Student: The target is a DUF493 domain-containing protein from Bdellovibrionota: MNDKLKELLDNEYVWPAHYTFKFIVSSDRLGELVEILGNGVEVKESAKGNYVSVTLHAKMDSSDEVLELYKRAAVVKGVISL

The starting antibody Fv, numbered sequentially along each chain, is: VH: QVQLQESGPGLVKPSETLSLTCTVSGGSINGKYLEWGWIRQPPGKGLEWIGSIINTVWLEYNPSLKSRVTISVDTSKNQFSLKMNSMTAADTAVYYCARRYVGYFFPGGPLIFNGGWYWGQGTLVTVSS VL: QSALTQPPSVSGAPGQRVAISCTGSSANIGSDEGVHWYQQLPRTAPKLLIYGNSRRASGVPDRFSGSQSGTSASLVITGLQPEDEADYFCQSYDDSLDAHVFGTGTKVTVL

Tutor: All structures and outcomes here are computed rather than measured, so real binding may differ.

Student: What does heavy V57→I/F105→L do?

Tutor: Heavy V57 rests against target Y51, and heavy F105 against target L5. The mutant underperforms the starting design in silico. It has no reliable placement on the target, so I can only infer that shape matters as well as hydrophobicity at one or both sites.

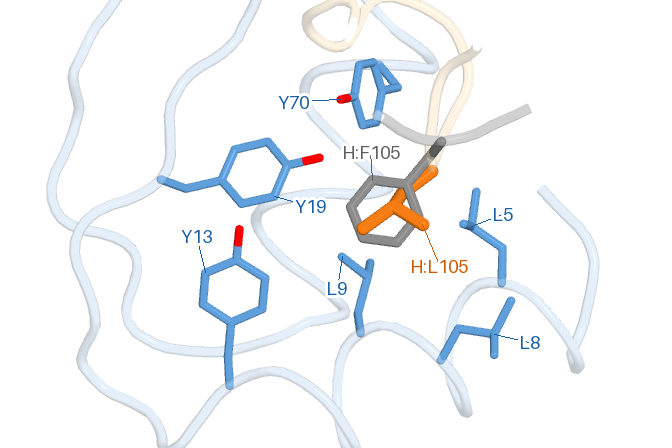
Heavy F105→L is overlaid on the earlier pose near target L5, L8 and Y19, with the old side chain gray, the new one orange and target residues blue. In every panel, a dashed line is a polar contact in that particular model; the description keeps to bonds found in a majority of the models.

Student: And heavy Y61→F/G108→A?

Tutor: Heavy Y61 contacts target A47, while heavy G108 grazes target N2. This pair is predicted to impair binding relative to the start. The pose is uncertain; losing either the hydroxyl or glycine's flexibility could be responsible.

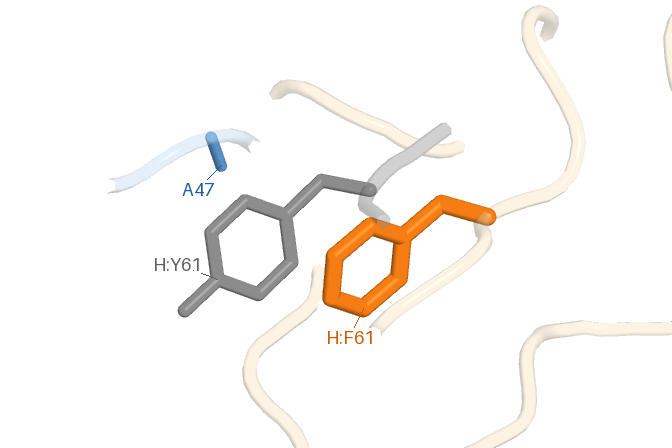
Heavy Y61→F is shown beside target A47.

Student: What about heavy G103→N/F113→L?

Tutor: These CDR-H3 residues only brush target L82 and E12, respectively. The mutant is expected to be a weaker binder than the start. No dependable pose emerges, and such marginal contacts don't explain the loss.

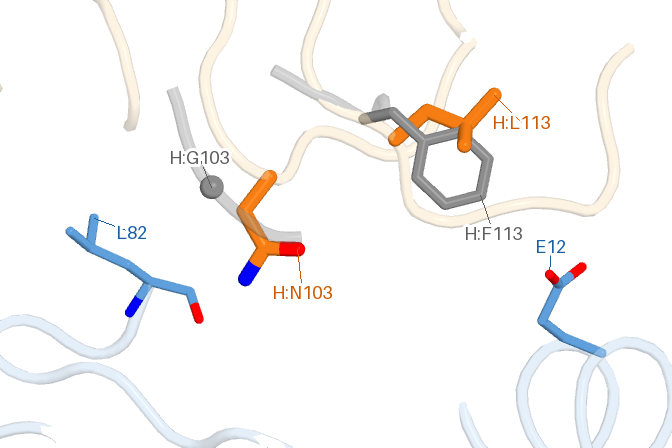
Heavy G103→N/F113→L appears with target E12 and L82.

Student: How does heavy N55→G/V102→G fare?

Tutor: Heavy N55 lies against target I80, and heavy V102 just reaches target L82. The mutations are expected to reduce affinity, so the starting design stays. The complex is uncertain, but glycines may remove packing and loosen the loops.

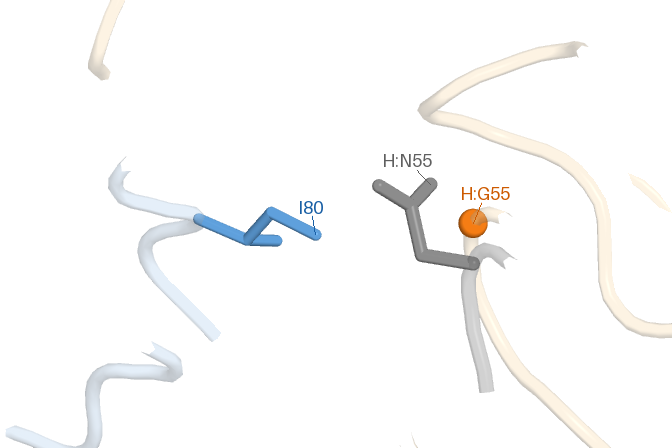
Heavy N55→G is drawn next to target I80.

Student: What happens with heavy V57→Y/G108→H?

Tutor: Heavy V57 meets target Y51, and heavy G108 skims target N2. In silico, the mutant underperforms the start. Its placement is unclear, though either ring might crowd a site that holds a smaller residue.

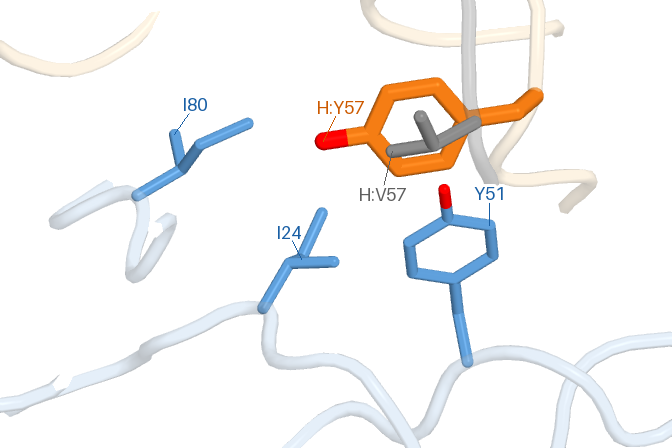
Heavy V57→Y is shown among target I24, Y51 and I80.

Student: And heavy Y33→R/F113→R?

Tutor: Heavy Y33, in CDR-H1, leans on target I80, while heavy F113 hardly reaches target E12. The pair is predicted to improve binding and becomes the best design so far.

Heavy R33 hydrogen-bonds to the backbone of target S81, and heavy R113 to target Y19 and the backbone of T20 and L82. The pose shifts: heavy Y104 gains target L8 and Y19, light E33 forms a salt bridge with target K22, and heavy F105 leaves target L5. Arginine's reach and hydrogen-bond donors probably suit these oxygens, though neither mutation can take sole credit.

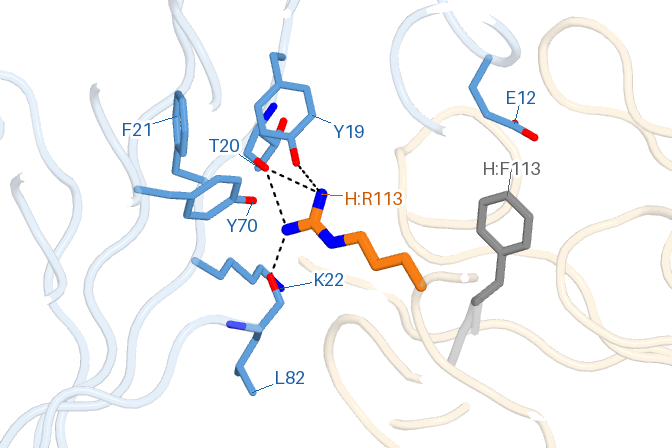
Heavy F113→R appears with target E12, Y19, T20 and L82.

Student: From there, what does heavy R33→S/W58→K do?

Tutor: Heavy R33 bonds to target S81, and heavy W58, in CDR-H2, nestles among target I24, E45, S46, Y51, V52 and S53. A much weaker binder than the best design so far is expected. There is no trustworthy pose; lysine probably cannot replace the broad ring, and serine may be too short for the backbone bond.

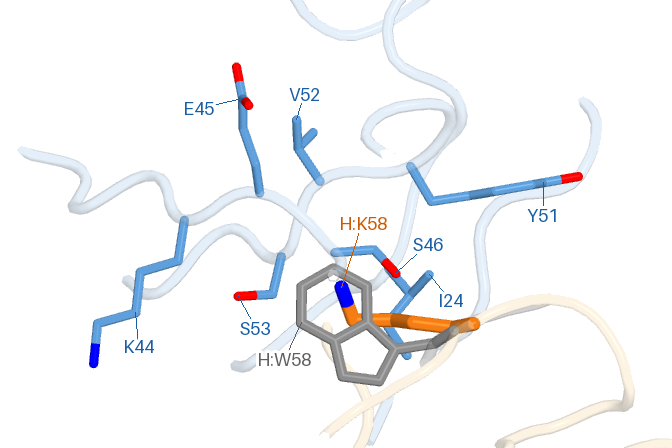
Heavy W58→K is overlaid on the earlier pose near target I24, Y51 and S53.

Student: What about heavy N55→R/V57→Q?

Tutor: The original residues touch target I80 and Y51, respectively. These mutations are predicted to impair binding severely. The geometry is unresolved, but longer polar side chains may fit poorly against this largely hydrophobic surface.

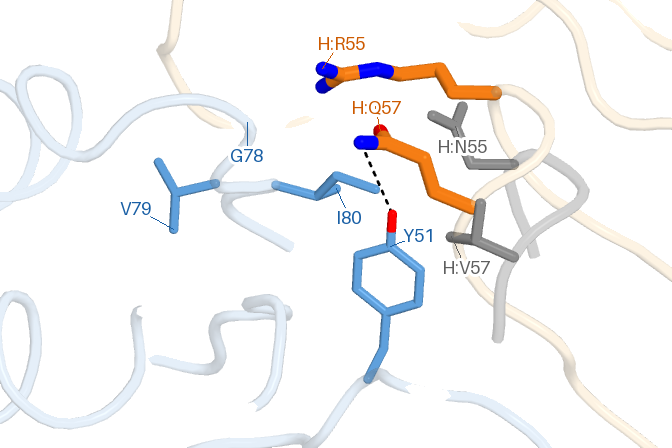
Heavy N55→R/V57→Q is shown with target Y51, V79 and I80.

Student: And heavy G103→N/light D32→Y?

Tutor: Heavy G103 grazes target S81 and L82; light D32 hydrogen-bonds to target Y13 and the T20 backbone. The mutant underperforms the best design so far in silico. It adopts a different pose, with light Y32 against target L8 and heavy N103 making no lasting contact. Losing the aspartate's bonds may contribute.

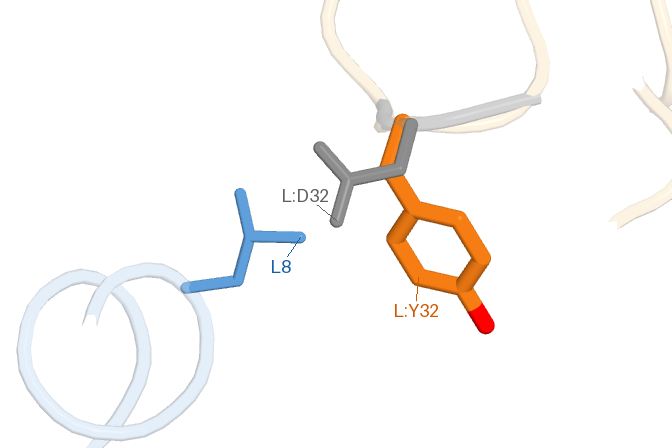
Light D32→Y appears near target L8, with the old binder overlaid on the new pose.

Student: How about heavy V102→I/light D32→Y?

Tutor: Heavy V102 sits against target L82, and light D32 has those same hydrogen bonds. This combination is expected to reduce affinity sharply. No reliable pose is found. Both mutants with light Y32 lose ground, which casts suspicion on it without isolating it.

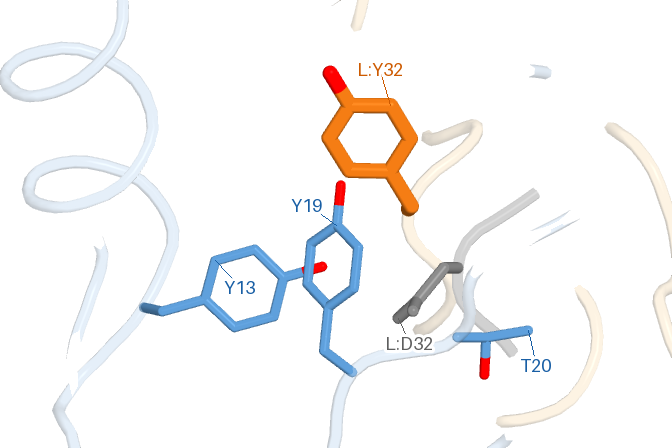
Light D32→Y is drawn with target Y13, Y19 and T20.

Student: What comes of heavy Y104→L/R113→E?

Tutor: Heavy Y104 contacts target L5, L8 and Y70 and hydrogen-bonds to Y19; heavy R113 bonds to target Y19, T20 and L82. In silico, the mutant falls far short of the best design so far. Its pose is uncertain, but leucine lacks the hydroxyl and glutamate cannot donate to backbone carbonyls, so the polar network probably suffers.

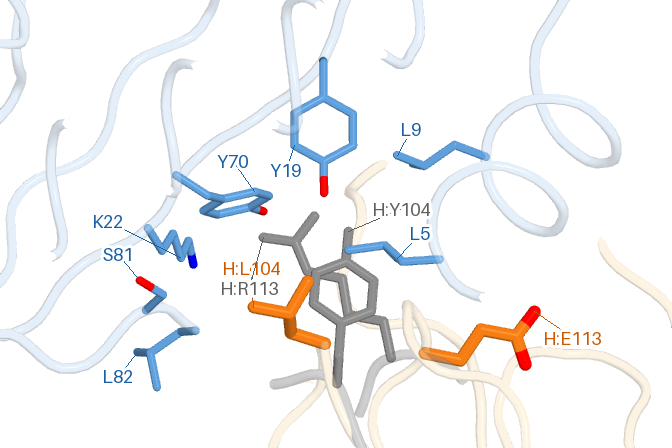
Heavy Y104→L/R113→E is shown near target L5, Y19, Y70 and L82.

Student: And heavy L59→R/Y104→D?

Tutor: Heavy L59 uses its backbone to hydrogen-bond with target S46 and A47, and also touches K48. Heavy Y104 lies by target L5, L8, Y19 and Y70. The mutant is expected to be a weaker binder.

The pose shifts and neither new residue holds a contact. Heavy I54, Y61 and V102 lose their packing, although heavy F105 reaches target L5 and L8. Aspartate plausibly suits those leucines poorly, but the arginine may also matter.

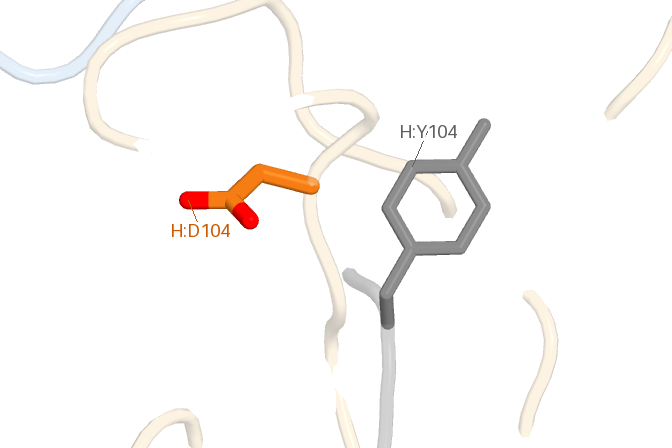
Heavy Y104→D is shown with the old binder overlaid on the new pose and no target residue close enough to draw.

Student: What does heavy K32→G/W58→F do?

Tutor: Heavy K32 has no persistent target contact, while heavy W58 covers the patch around target I24 and Y51. The pair is expected to enhance affinity greatly and is carried forward.

Heavy F58 keeps the tryptophan's partners and adds target K44; heavy G32 remains out of steady contact. Heavy F106 gains target L8, but heavy V102 loses target L82, and heavy Y104 loses target L8 and Y19. The smaller ring may fit better, or glycine may relax CDR-H1. The contacts alone don't explain so large a gain.

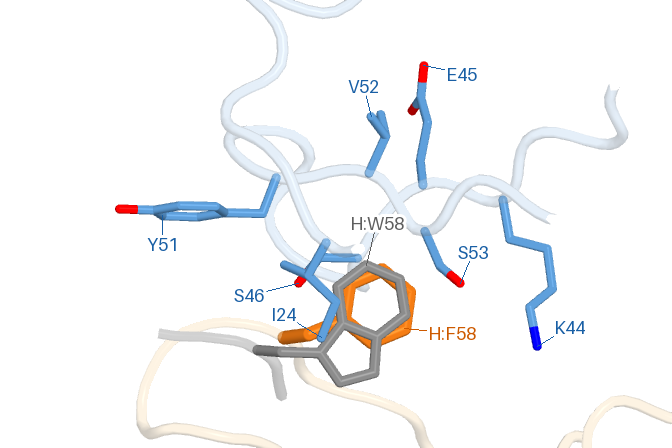
Heavy W58→F appears among target I24, K44, Y51 and S53.

Student: What about heavy R33→Y/Y101→R?

Tutor: Heavy R33 bonds to the target S81 backbone, and heavy Y101 has no stable target partner. This mutant outperforms the best design so far in silico and replaces it.

The restored heavy Y33 lies against target I80 and L82, while heavy R101 makes no lasting contact. Heavy V102 and Y104 recover the contacts just lost; heavy F106 leaves target L8, and light R55 loses a salt bridge with target E12. Aromatic packing may outweigh the backbone bond, though heavy R101 could act indirectly.

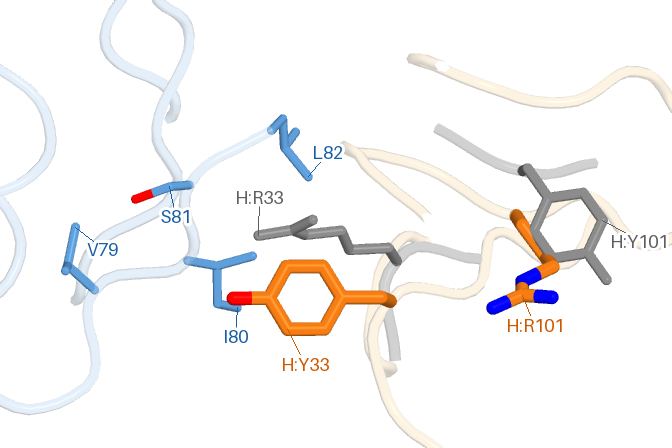
Heavy R33→Y/Y101→R is drawn with target I80, S81 and L82.

Student: And heavy F106→L/I112→S?

Tutor: Heavy F106 rests on target M1 and K4, and heavy I112 brushes target L8. The mutations are predicted to impair binding and are not kept. Neither new residue holds a contact. Heavy Y104 trades target L8 and Y19 for S81 and L82, heavy F105 gains target L5, and heavy F58 loses target K44. Smaller side chains may let CDR-H3 rearrange unfavorably.

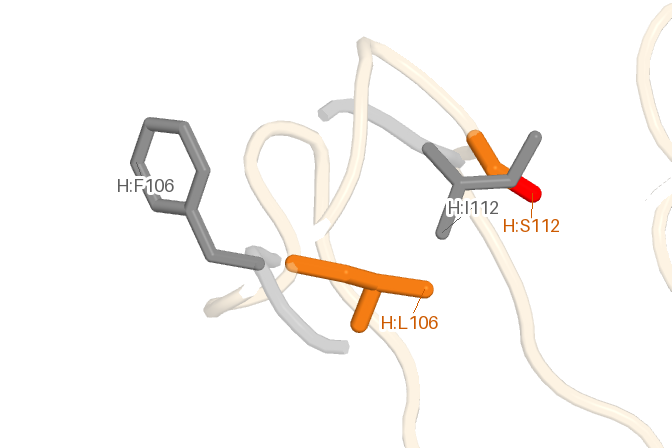
Heavy F106→L/I112→S is shown with the old binder overlaid on the new pose and no target residue within drawing range.

Student: Which design is best overall?

Tutor: The one carrying heavy K32→G/W58→F/Y101→R/F113→R, which has a confidently modelled interface and is expected to be a far stronger binder than the start: VH: QVQLQESGPGLVKPSETLSLTCTVSGGSINGGYLEWGWIRQPPGKGLEWIGSIINTVFLEYNPSLKSRVTISVDTSKNQFSLKMNSMTAADTAVYYCARRRVGYFFPGGPLIRNGGWYWGQGTLVTVSS VL: QSALTQPPSVSGAPGQRVAISCTGSSANIGSDEGVHWYQQLPRTAPKLLIYGNSRRASGVPDRFSGSQSGTSASLVITGLQPEDEADYFCQSYDDSLDAHVFGTGTKVTVL

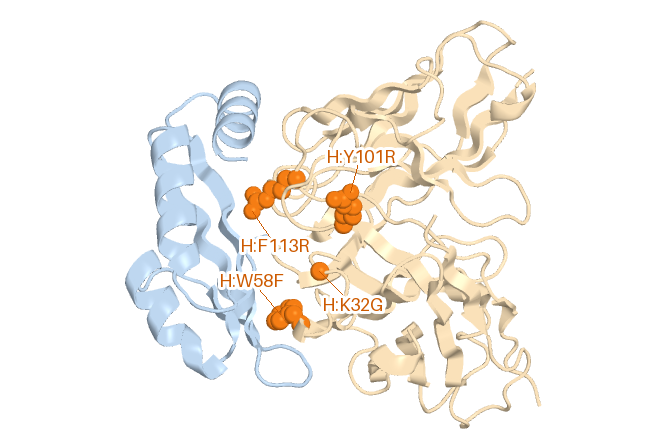
The whole final complex shows the target in pale blue, the binder in pale orange and side chains differing from the start as orange spheres.

Student: What does this target want from a binder?

Tutor: The predictions favor an aromatic at heavy 58, phenylalanine in the best design, against the strands around target I24 and Y51. Compact heavy I54 and V57 flank it, and the heavy L59 backbone bonds to target S46 and A47. Heavy Y33, N55 and V102 cover target I80 and L82, while bulky, hydrophobic heavy Y104, F106 and L111 cover the target's N-terminal helix.

They also favor polar anchors. Heavy R113 bonds to target Y19, Y70 and the backbone of T20 and L82, and light D32 to the target T20 backbone. Acidic light E33 and D95 pair with target K22, and light D98 with target K44.

Mutants predicted to fare worse include those with charge at heavy 58 or 104, an acid at heavy 113, larger residues at heavy 57, tyrosine at light 32, or smaller ones at heavy 106 and 112. Because the mutations all come in pairs, each single-position preference remains an inference.